# Editing a nanobody against a DNA polymerase III delta subunit domain protein

Target sequence: MRTALNFLQDGNSVALDRAFFFFKTVTESEAPYAEWIAYSADFKDDESVDIMKWIAMILRDLLILRTHASRERLRLKQYTSRLRTFAPQWSEDAIMKGLQAIEEGMEGTARHVNIHLIWDYLCISFLQGRGDY

Starting nanobody (VHH): EVQLQASGGGLVQPGGSLRLSCAASGITSSFLRVSWYRQAPGKQREVVATILTVGDTFYQDSVEGRFTISRDMAKNTVYLQMNSLKPEDTAVYFCNAIDTRGSSEEYWGQGTQVTVSS

Co-folded model of the target and the binder:
Amino acid sequence: MRTALNFLQDGNSVALDRAFFFFKTVTESEAPYAEWIAYSADFKDDESVDIMKWIAMILRDLLILRTHASRERLRLKQYTSRLRTFAPQWSEDAIMKGLQAIEEGMEGTARHVNIHLIWDYLCISFLQGRGDY
Amino acid sequence: EVQLQASGGGLVQPGGSLRLSCAASGITSSFLRVSWYRQAPGKQREVVATILTVGDTFYQDSVEGRFTISRDMAKNTVYLQMNSLKPEDTAVYFCNAIDTRGSSEEYWGQGTQVTVSS
Repeated sequence: MRTALNFLQDGNSVALDRAFFFFKTVTESEAPYAEWIAYSADFKDDESVDIMKWIAMILRDLLILRTHASRERLRLKQYTSRLRTFAPQWSEDAIMKGLQAIEEGMEGTARHVNIHLIWDYLCISFLQGRGDY
Repeated sequence: EVQLQASGGGLVQPGGSLRLSCAASGITSSFLRVSWYRQAPGKQREVVATILTVGDTFYQDSVEGRFTISRDMAKNTVYLQMNSLKPEDTAVYFCNAIDTRGSSEEYWGQGTQVTVSS
């Protein structure tokens, strides 16, 4: 069985930590847009793509929790407690809007759109999709 | 300038407890992913515990249930509480931090010796 140490060595990336920080910021911050834009100011394109992939994975797992599908389908099982803190605050509609925004953001990176414009778009889209903006 | 100051090591009998501290200056610890590593004589450095920027924690199997990593935002310090210490926990302990706000800058504190013997 894989240990917590093996997870830290093989799969627990800084990108995943950053993706959870995005969710914490969008969900809980008093100034989410300003905080995220400052936090992400120096991200490179490849780092940003990695974060977006993890955001999509988190959204998928939130949908699984939201719809009460089998928990064995979770990809981020080690983070179930963290995911459960977010799930009540993210409607199915907000999750689906977030997934669409991420897809568009990743498409923009493939077309070499300025990464700061992509993060602006993503942050605003997530805030609007949740009804917070 | 970012600096990490590790402290709290010492000599303790088996079953005892120690608390290591990793105090950060020049950066707030809320943006840091912090890990404690240890290196025993003749062995490779290994990760013992990690606390993410969002607060989630992870532990090496051999210390889970005995060690606790935590963060005190007011003191800008990350702690490793080590309980039920065993002779195999004897090592030099290092704190490592990664600034998650882009560039992934990595910082290391100096080592602090932990010795568990009767």

The target is a DNA polymerase III delta subunit C-terminal domain-containing protein from *Anaeroglobus geminatus*, possibly a single domain of it. The site is mostly helical. It offers hydrophobic surface at Leu5, Leu8, Val14, Phe20, Phe21, Tyr39 and Tyr79, interspersed with the charges of Asp17, Arg18, Lys24 and Arg82. The nanobody meets it with all three CDR loops and framework residue Val47. Numbering runs sequentially along each chain, with no antibody scheme.

All structures and outcomes here are predictions from a structural model, plausible but untested by experiment.

## 1. Thr53Asp

Binder Thr53, in CDR2, lies against target Asp17 and hydrogen bonds to it through both side chain and backbone. The mutant is a far poorer predicted binder than the start and is dropped. The model cannot place it reliably, probably because the new carboxylate and Asp17 repel each other.

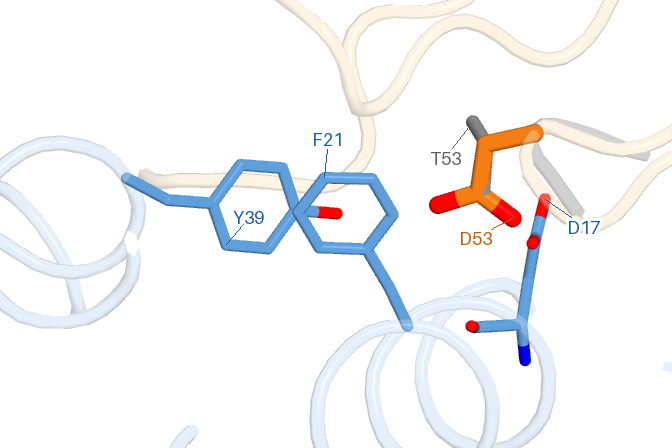
Thr53Asp on the earlier pose, near target Asp17, Phe21 and Tyr39, with the old side chain gray, the new one orange and target residues blue. Each close-up shows one of several predicted models, with close polar atoms joined by dashes; some don't hold up in repeat predictions, and the text doesn't count them.

## 2. Ser103Trp

Ser103, in the binder's CDR3, only grazes target Arg18, Asp42 and Glu47. Tryptophan here is strongly disfavored by the calculation, and no dependable complex emerges. Light contact need not mean spare room: a large indole may crowd this charged edge or distort the loop.

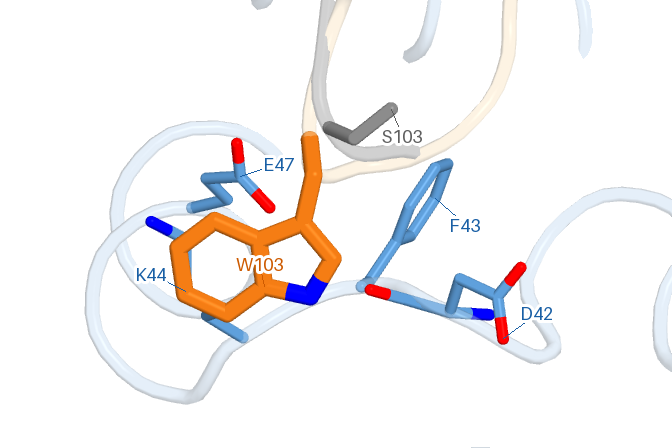
Ser103Trp on the earlier pose, with target Asp42, Phe43, Lys44 and Glu47.

## 3. Phe31Trp, Thr50Leu, Ser103Thr

In the binder, CDR1 Phe31 rests on target Phe21 and Tyr39, CDR2 Thr50 meets target Leu8, and Ser103 sits at the charged edge. This mutant underperforms in silico, and its placement is uncertain. Every edit adds bulk, which may spoil the fit, but their effects cannot be separated.

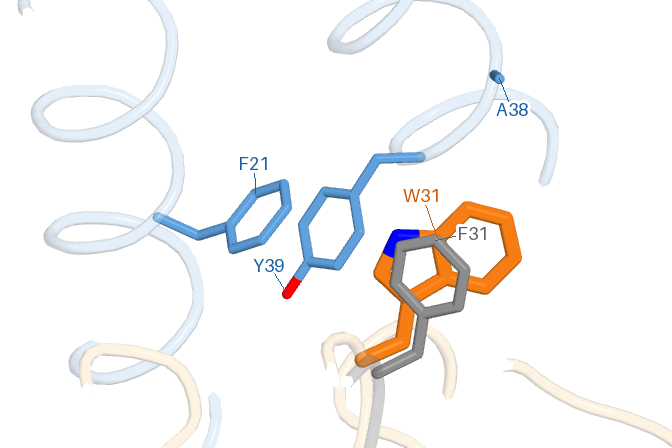
Phe31Trp beside target Phe21, Ala38 and Tyr39.

## 4. Arg33Pro, Phe58Met, Ile98Thr

Binder Arg33 (CDR1) forms a salt bridge with target Asp17, while binder Phe58 (CDR2) nestles among target Phe7, Leu8, Gln78 and Tyr79. Binder Ile98 (CDR3) touches target Val14. The combination is computed to be highly unfavorable, with no trustworthy pose. Losing the charge pair, constraining the backbone with proline and thinning the hydrophobic contacts could each contribute.

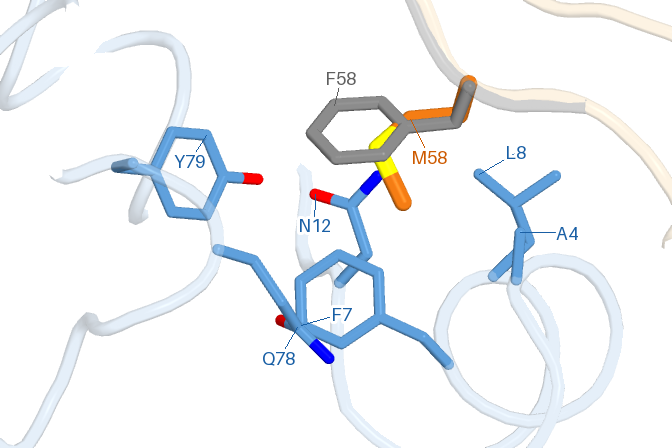
Phe58Met on the earlier pose, among target Ala4, Phe7, Leu8, Asn12, Gln78 and Tyr79.

## 5. Gly102Ala

Gly102, in the binder's CDR3, brushes target Arg18, Tyr39, Asp42 and Phe43. With alanine, the modelled interface deteriorates. Only the faint contact with Arg18 remains at this position, suggesting that glycine allows a loop shape or close approach that a methyl group hinders.

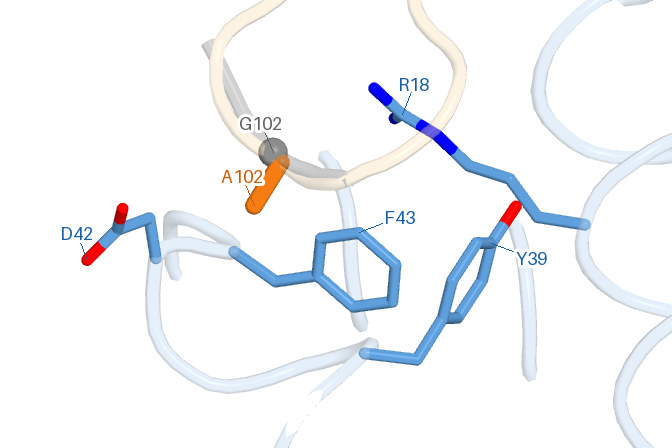
Gly102Ala with target Arg18, Tyr39, Asp42 and Phe43.

## 6. Leu52Tyr, Tyr59Lys, Ser104Glu

In the binder's CDR2, Leu52 leans on target Asp17 and Tyr79, and Tyr59 just reaches target Ala4. In CDR3, Ser104 hydrogen bonds to target Arg18. The mutant underperforms badly in silico and has no well-defined pose. Glutamate could in principle pair with Arg18, but any benefit may be outweighed by another edit, such as the bulky ring at 52.

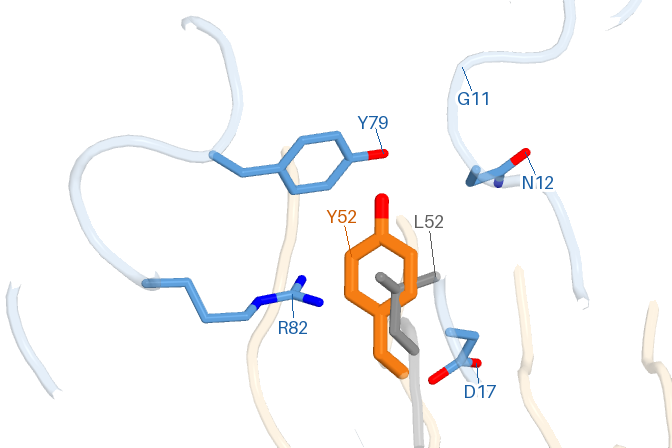
Leu52Tyr among target Gly11, Asn12, Asp17, Tyr79 and Arg82.

## 7. Thr53His, Thr100Met, Arg101Val

Binder Thr53 hydrogen bonds to target Asp17. In CDR3, Thr100 touches target Val14, bonds to target Arg18 and Tyr39 through its backbone, and also engages Tyr39 with its hydroxyl. Binder Arg101 lies along that tyrosine. The calculation heavily disfavors this set and leaves its orientation unresolved. Disturbing CDR2 and CDR3 together may cost too much, though no edit is isolated.

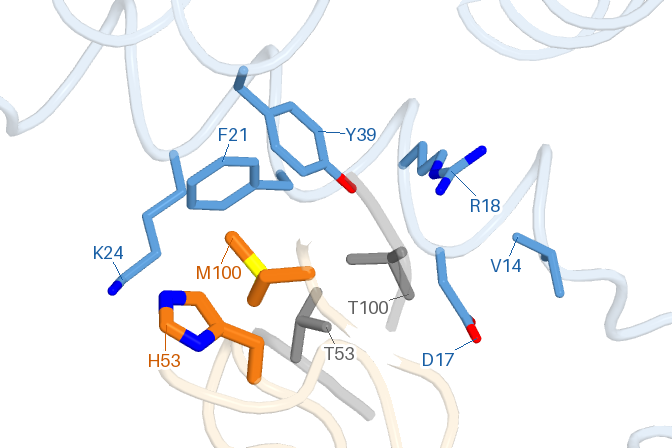
Thr100Met and Thr53His with target Val14, Asp17, Arg18, Phe21, Lys24 and Tyr39.

## 8. Ser103Phe

Binder Ser103 makes glancing contact with target Arg18, Asp42 and Glu47. Phenylalanine gives a much poorer predicted binder that cannot be positioned with confidence. As with tryptophan, a large ring seems ill suited to this polar margin.

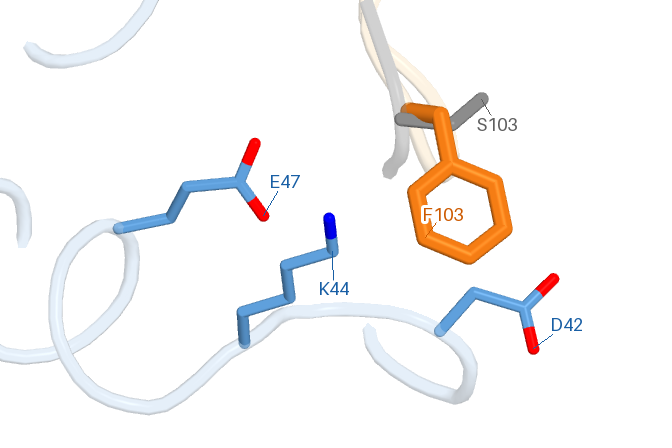
Ser103Phe near target Asp42, Lys44 and Glu47.

## 9. Phe58Leu, Thr100Asp, Gly102Ser

Binder Phe58 covers the patch around target Leu8 and Tyr79. Binder Thr100 engages target Val14, Arg18 and Tyr39, with binder Gly102 skimming the surface nearby. The modelled interface deteriorates sharply, leaving no reliable contacts to inspect. Replacing glycine is already costly with alanine, so serine may share responsibility with the lost ring and the new charge beside Val14.

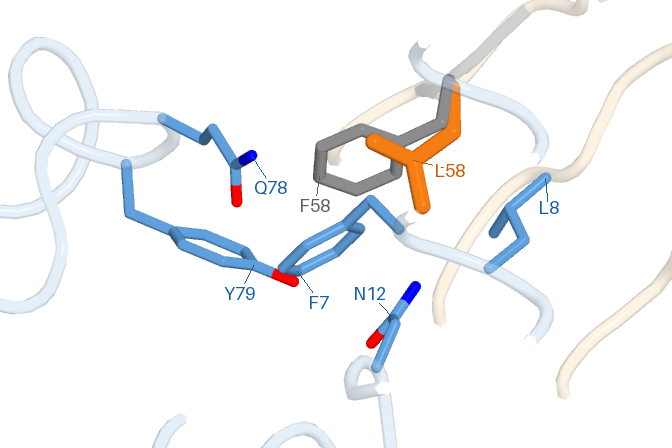
Phe58Leu on the earlier pose, with target Phe7, Leu8, Asn12, Gln78 and Tyr79.

## 10. Val54Ile, Tyr59Phe, Ser103Tyr

Val54, in the binder's CDR2, fits against target Phe20, Phe21, Lys24 and Arg82, and its backbone bonds to Arg82. Binder Tyr59 and Ser103 make only marginal contacts. Together the edits are computed to be very unfavorable, and the pose is uncertain. Given the other aromatics at 103, tyrosine could account for this, so little can be concluded about the two conservative edits.

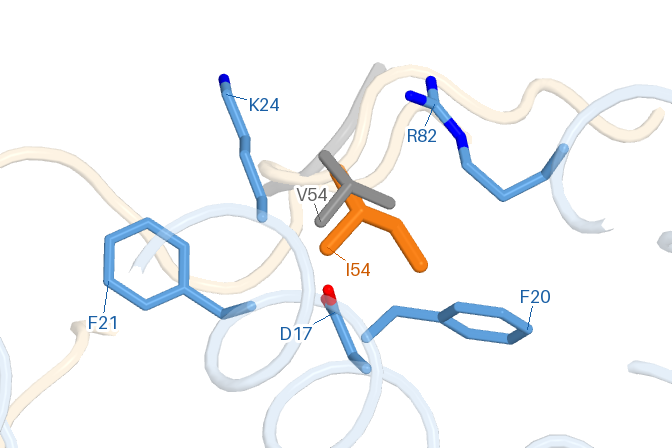
Val54Ile on the earlier pose, with target Asp17, Phe20, Phe21, Lys24 and Arg82.

## 11. Arg33Met, Thr53Val, Asp56Phe

Binder Arg33 and Thr53 make polar contacts with target Asp17, and Asp56, in CDR2, forms a salt bridge with target Arg82. This more hydrophobic mutant greatly underperforms in silico. No credible pose is found, plausibly because Asp17 and Arg82 lose their charged partners at once.

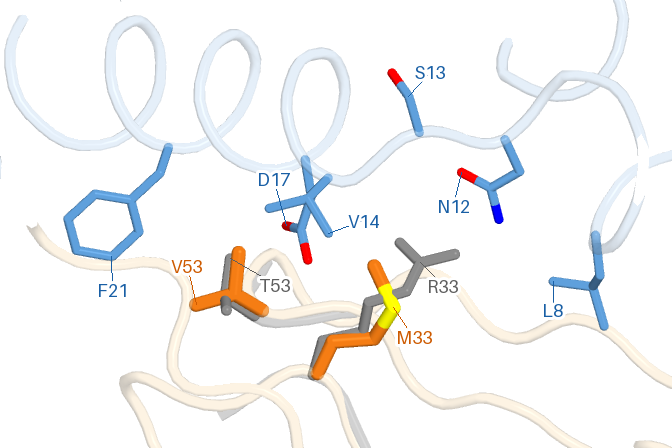
Arg33Met and Thr53Val on the earlier pose, with target Leu8, Asn12, Ser13, Val14, Asp17 and Phe21.

## 12. Asp56Tyr

Binder Asp56 sits against target Arg82 and pairs with its charge. Tyrosine alone is strongly disfavored by the calculation, which settles on no clear complex. An aromatic ring can stack with arginine, but here it appears a poor substitute for a compact carboxylate.

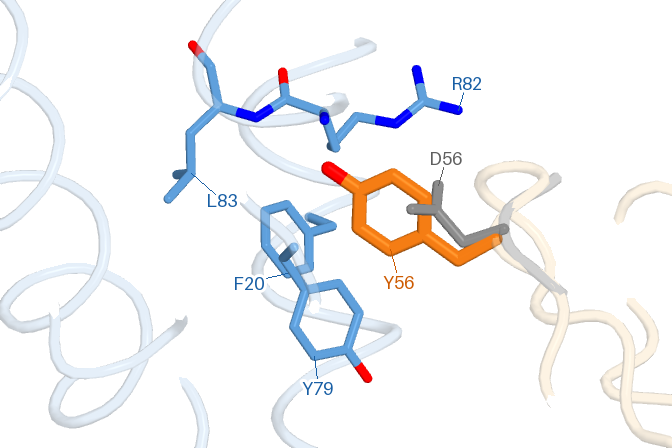
Asp56Tyr on the earlier pose, beside target Phe20, Tyr79, Arg82 and Leu83.

## 13. Phe31Tyr, Asp56Gln, Arg101Ser

Binder Phe31 contacts target Phe21 and Tyr39, binder Asp56 pairs with target Arg82, and binder Arg101 rests on Tyr39. The result is a poorer predicted binder, so the start remains the best design so far.

Tyr31 and Ser101 keep the old partners. Gln56 touches target Tyr79 and Arg82 and hydrogen bonds to target Ser81 and the Arg82 backbone, but the salt bridge is gone. Binder Thr53 trades its hydrogen bonds to target Asp17 for contacts with target Phe21 and Lys24. The new interactions may not repay the lost charge pair, although the edits are confounded.

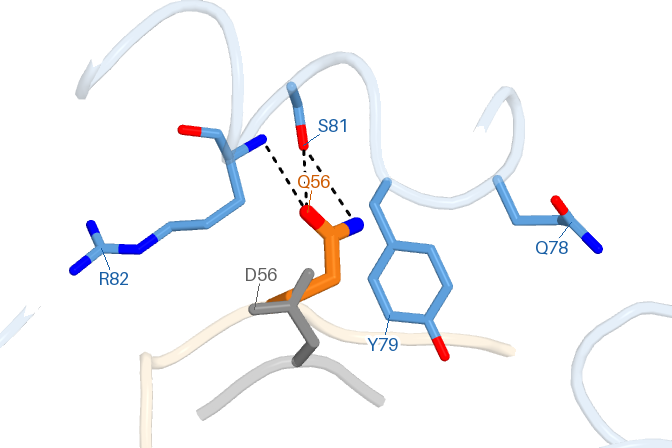
Asp56Gln with target Gln78, Tyr79, Ser81 and Arg82.

## 14. Arg101Lys

Binder Arg101 lies against target Tyr39, and lysine preserves its positive charge. The mutant outperforms the start in silico and becomes the best design so far, so Lys101 is carried forward.

Lysine still meets Tyr39, and the backbone of binder Gly102 gains a hydrogen bond to target Arg18. Binder Thr100 loses its backbone bond to Tyr39, while binder Thr53 and Val54 lose packing against target Asp17 and Lys24, respectively. The slimmer side chain may let CDR3 settle more favorably toward Arg18.

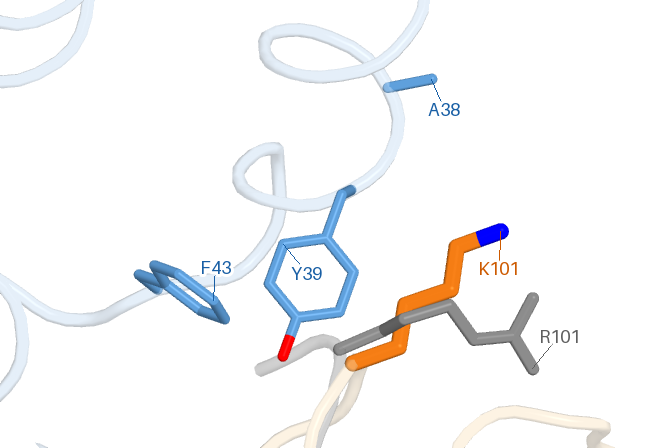
Arg101Lys beside target Ala38, Tyr39 and Phe43.

## 15. Ser30Arg, Thr53Ile, Ser103Arg

In the binder, CDR1 Ser30 has no consistent target contact, Thr53 hydrogen bonds to target Asp17, and Ser103 grazes target Arg18 and Glu47. Relative to the Lys101 design, the modelled interface deteriorates severely, and the edits are discarded. Without a reliable pose, the contacts cannot say which is responsible.

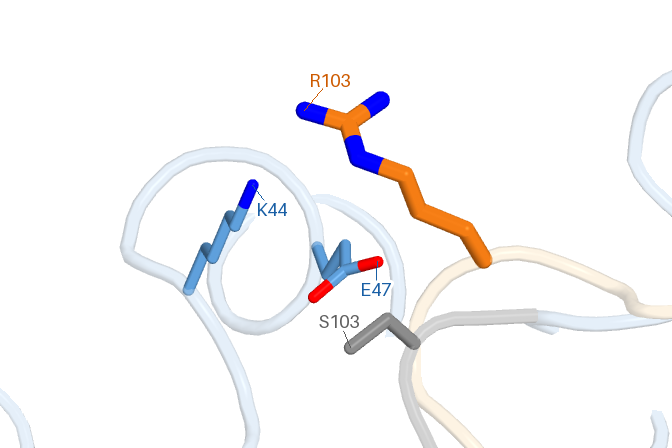
Ser103Arg near target Lys44 and Glu47.

## 16. Ser103Arg

Only binder Ser103 changes, at its light contact with target Arg18 and Glu47. Arginine is computed to be highly unfavorable, with no dependable placement, and is not kept. Pairing with Glu47 is conceivable, but bulk is the likelier influence, as with tryptophan and phenylalanine. This edit alone could explain the previous mutant's result.

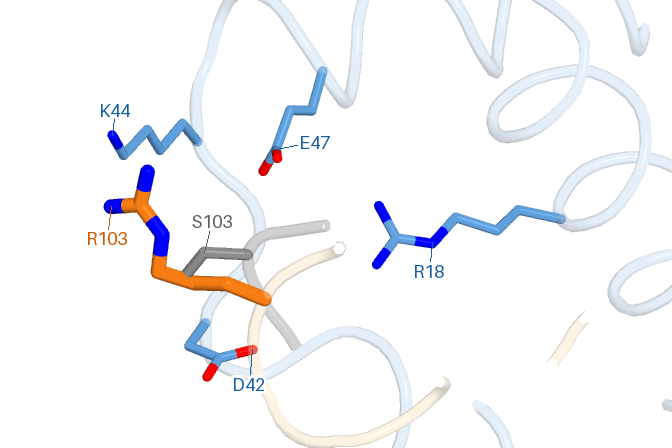
Ser103Arg with target Arg18, Asp42, Lys44 and Glu47.

## 17. Ser29Val, Leu52Ile, Thr53Ile

In the binder, CDR1 Ser29 has no lasting target contact, Leu52 touches target Asp17 and Tyr79, and Thr53 hydrogen bonds to Asp17. This mutant is a far better predicted binder than the Lys101 design, and all three edits join the best design so far.

The pose shifts. Ile53 gives up the bonds to Asp17 and lies against target Phe21 and Tyr39, Ile52 keeps only Asp17, and Val29 still has no steady partner. Binder Arg33, Val47 and Thr50 gain packing with target Ser13, Leu5 and Leu8, respectively, while binder Phe58 leaves target Phe7 and Gln78. Covering the aromatic patch with Ile53 is an attractive explanation, but no mutant isolates it.

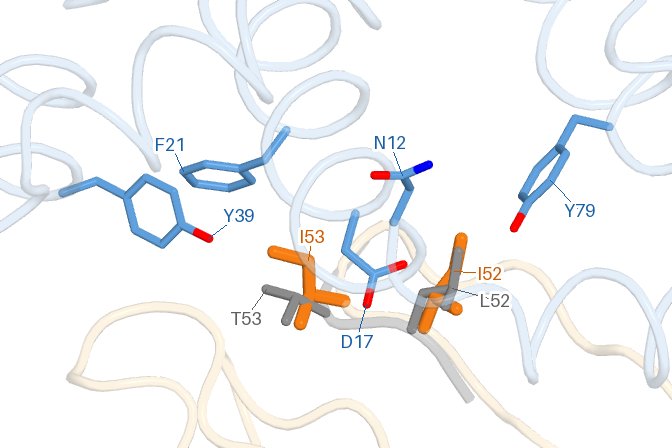
Leu52Ile and Thr53Ile with target Asn12, Asp17, Phe21, Tyr39 and Tyr79.

## 18. Thr50Phe, Val54Phe, Thr100Tyr

Binder Thr50 meets target Leu8, and binder Val54 fits among target Phe20, Phe21, Lys24 and Arg82. Binder Thr100 touches target Val14 and Asp17 and hydrogen bonds to target Arg18 and Tyr39. The mutant underperforms by a wide margin in silico and is dropped. Its pose is unresolved, perhaps because aromatic rings overfill spaces suited to small branched residues.

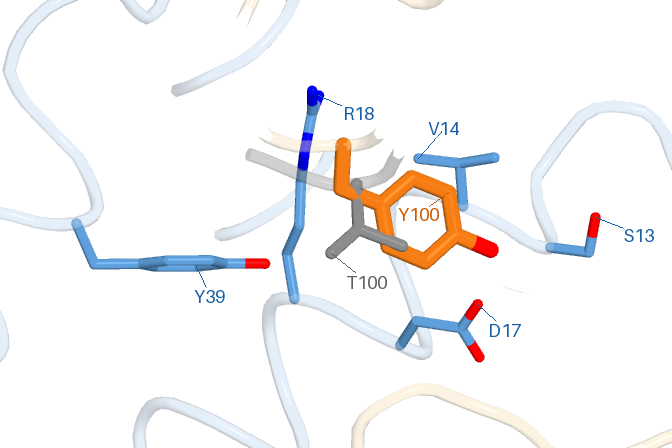
Thr100Tyr on the earlier pose, with target Ser13, Val14, Asp17, Arg18 and Tyr39.

## The resulting design

The overall best is mutant 17, which carries Ser29Val, Leu52Ile, Thr53Ile and Arg101Lys. It is a far better predicted binder than the start, with a confidently modelled interface.

Final sequence: EVQLQASGGGLVQPGGSLRLSCAASGITVSFLRVSWYRQAPGKQREVVATIIIVGDTFYQDSVEGRFTISRDMAKNTVYLQMNSLKPEDTAVYFCNAIDTKGSSEEYWGQGTQVTVSS

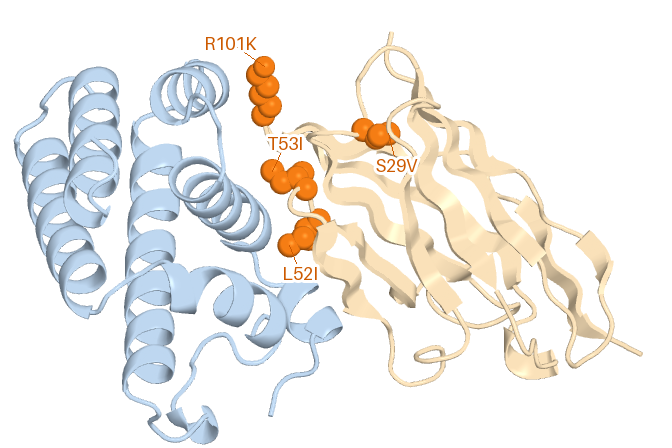
The whole final complex, with the target pale blue, the binder pale orange and side chains that differ from the start as orange spheres.

## What this target wants from a binder

The predictions favor closely fitted hydrophobic contacts. Binder Phe31 and Ile53 cover target Phe21 and Tyr39, with binder Val54 against target Phe20 and Phe21. Binder Val47, Thr50 and Phe58 cover the patch formed by target Leu5, Leu8 and Tyr79. Isoleucines at 52 and 53 are favored as a set with Val29, their separate contributions unknown.

The favored designs also match the site's charges, with binder Arg33 opposite target Asp17 and binder Asp56 opposite target Arg82. In CDR3, the calculation prefers lysine to arginine at 101 and glycine to alanine at 102. It keeps the small binder residues Thr100, Gly102 and Ser104 hydrogen bonded to target Arg18.

The clearest things to avoid, each disfavored as a single edit, are aspartate at 53, tyrosine at 56 and large side chains at 103. Aromatics at 50, 52, 54 or 100 and replacements of Arg33 also look unfavorable, though only in combination with other edits. Such evidence is weaker: Thr53Ile appears in both a strongly disfavored mutant and the most favored one.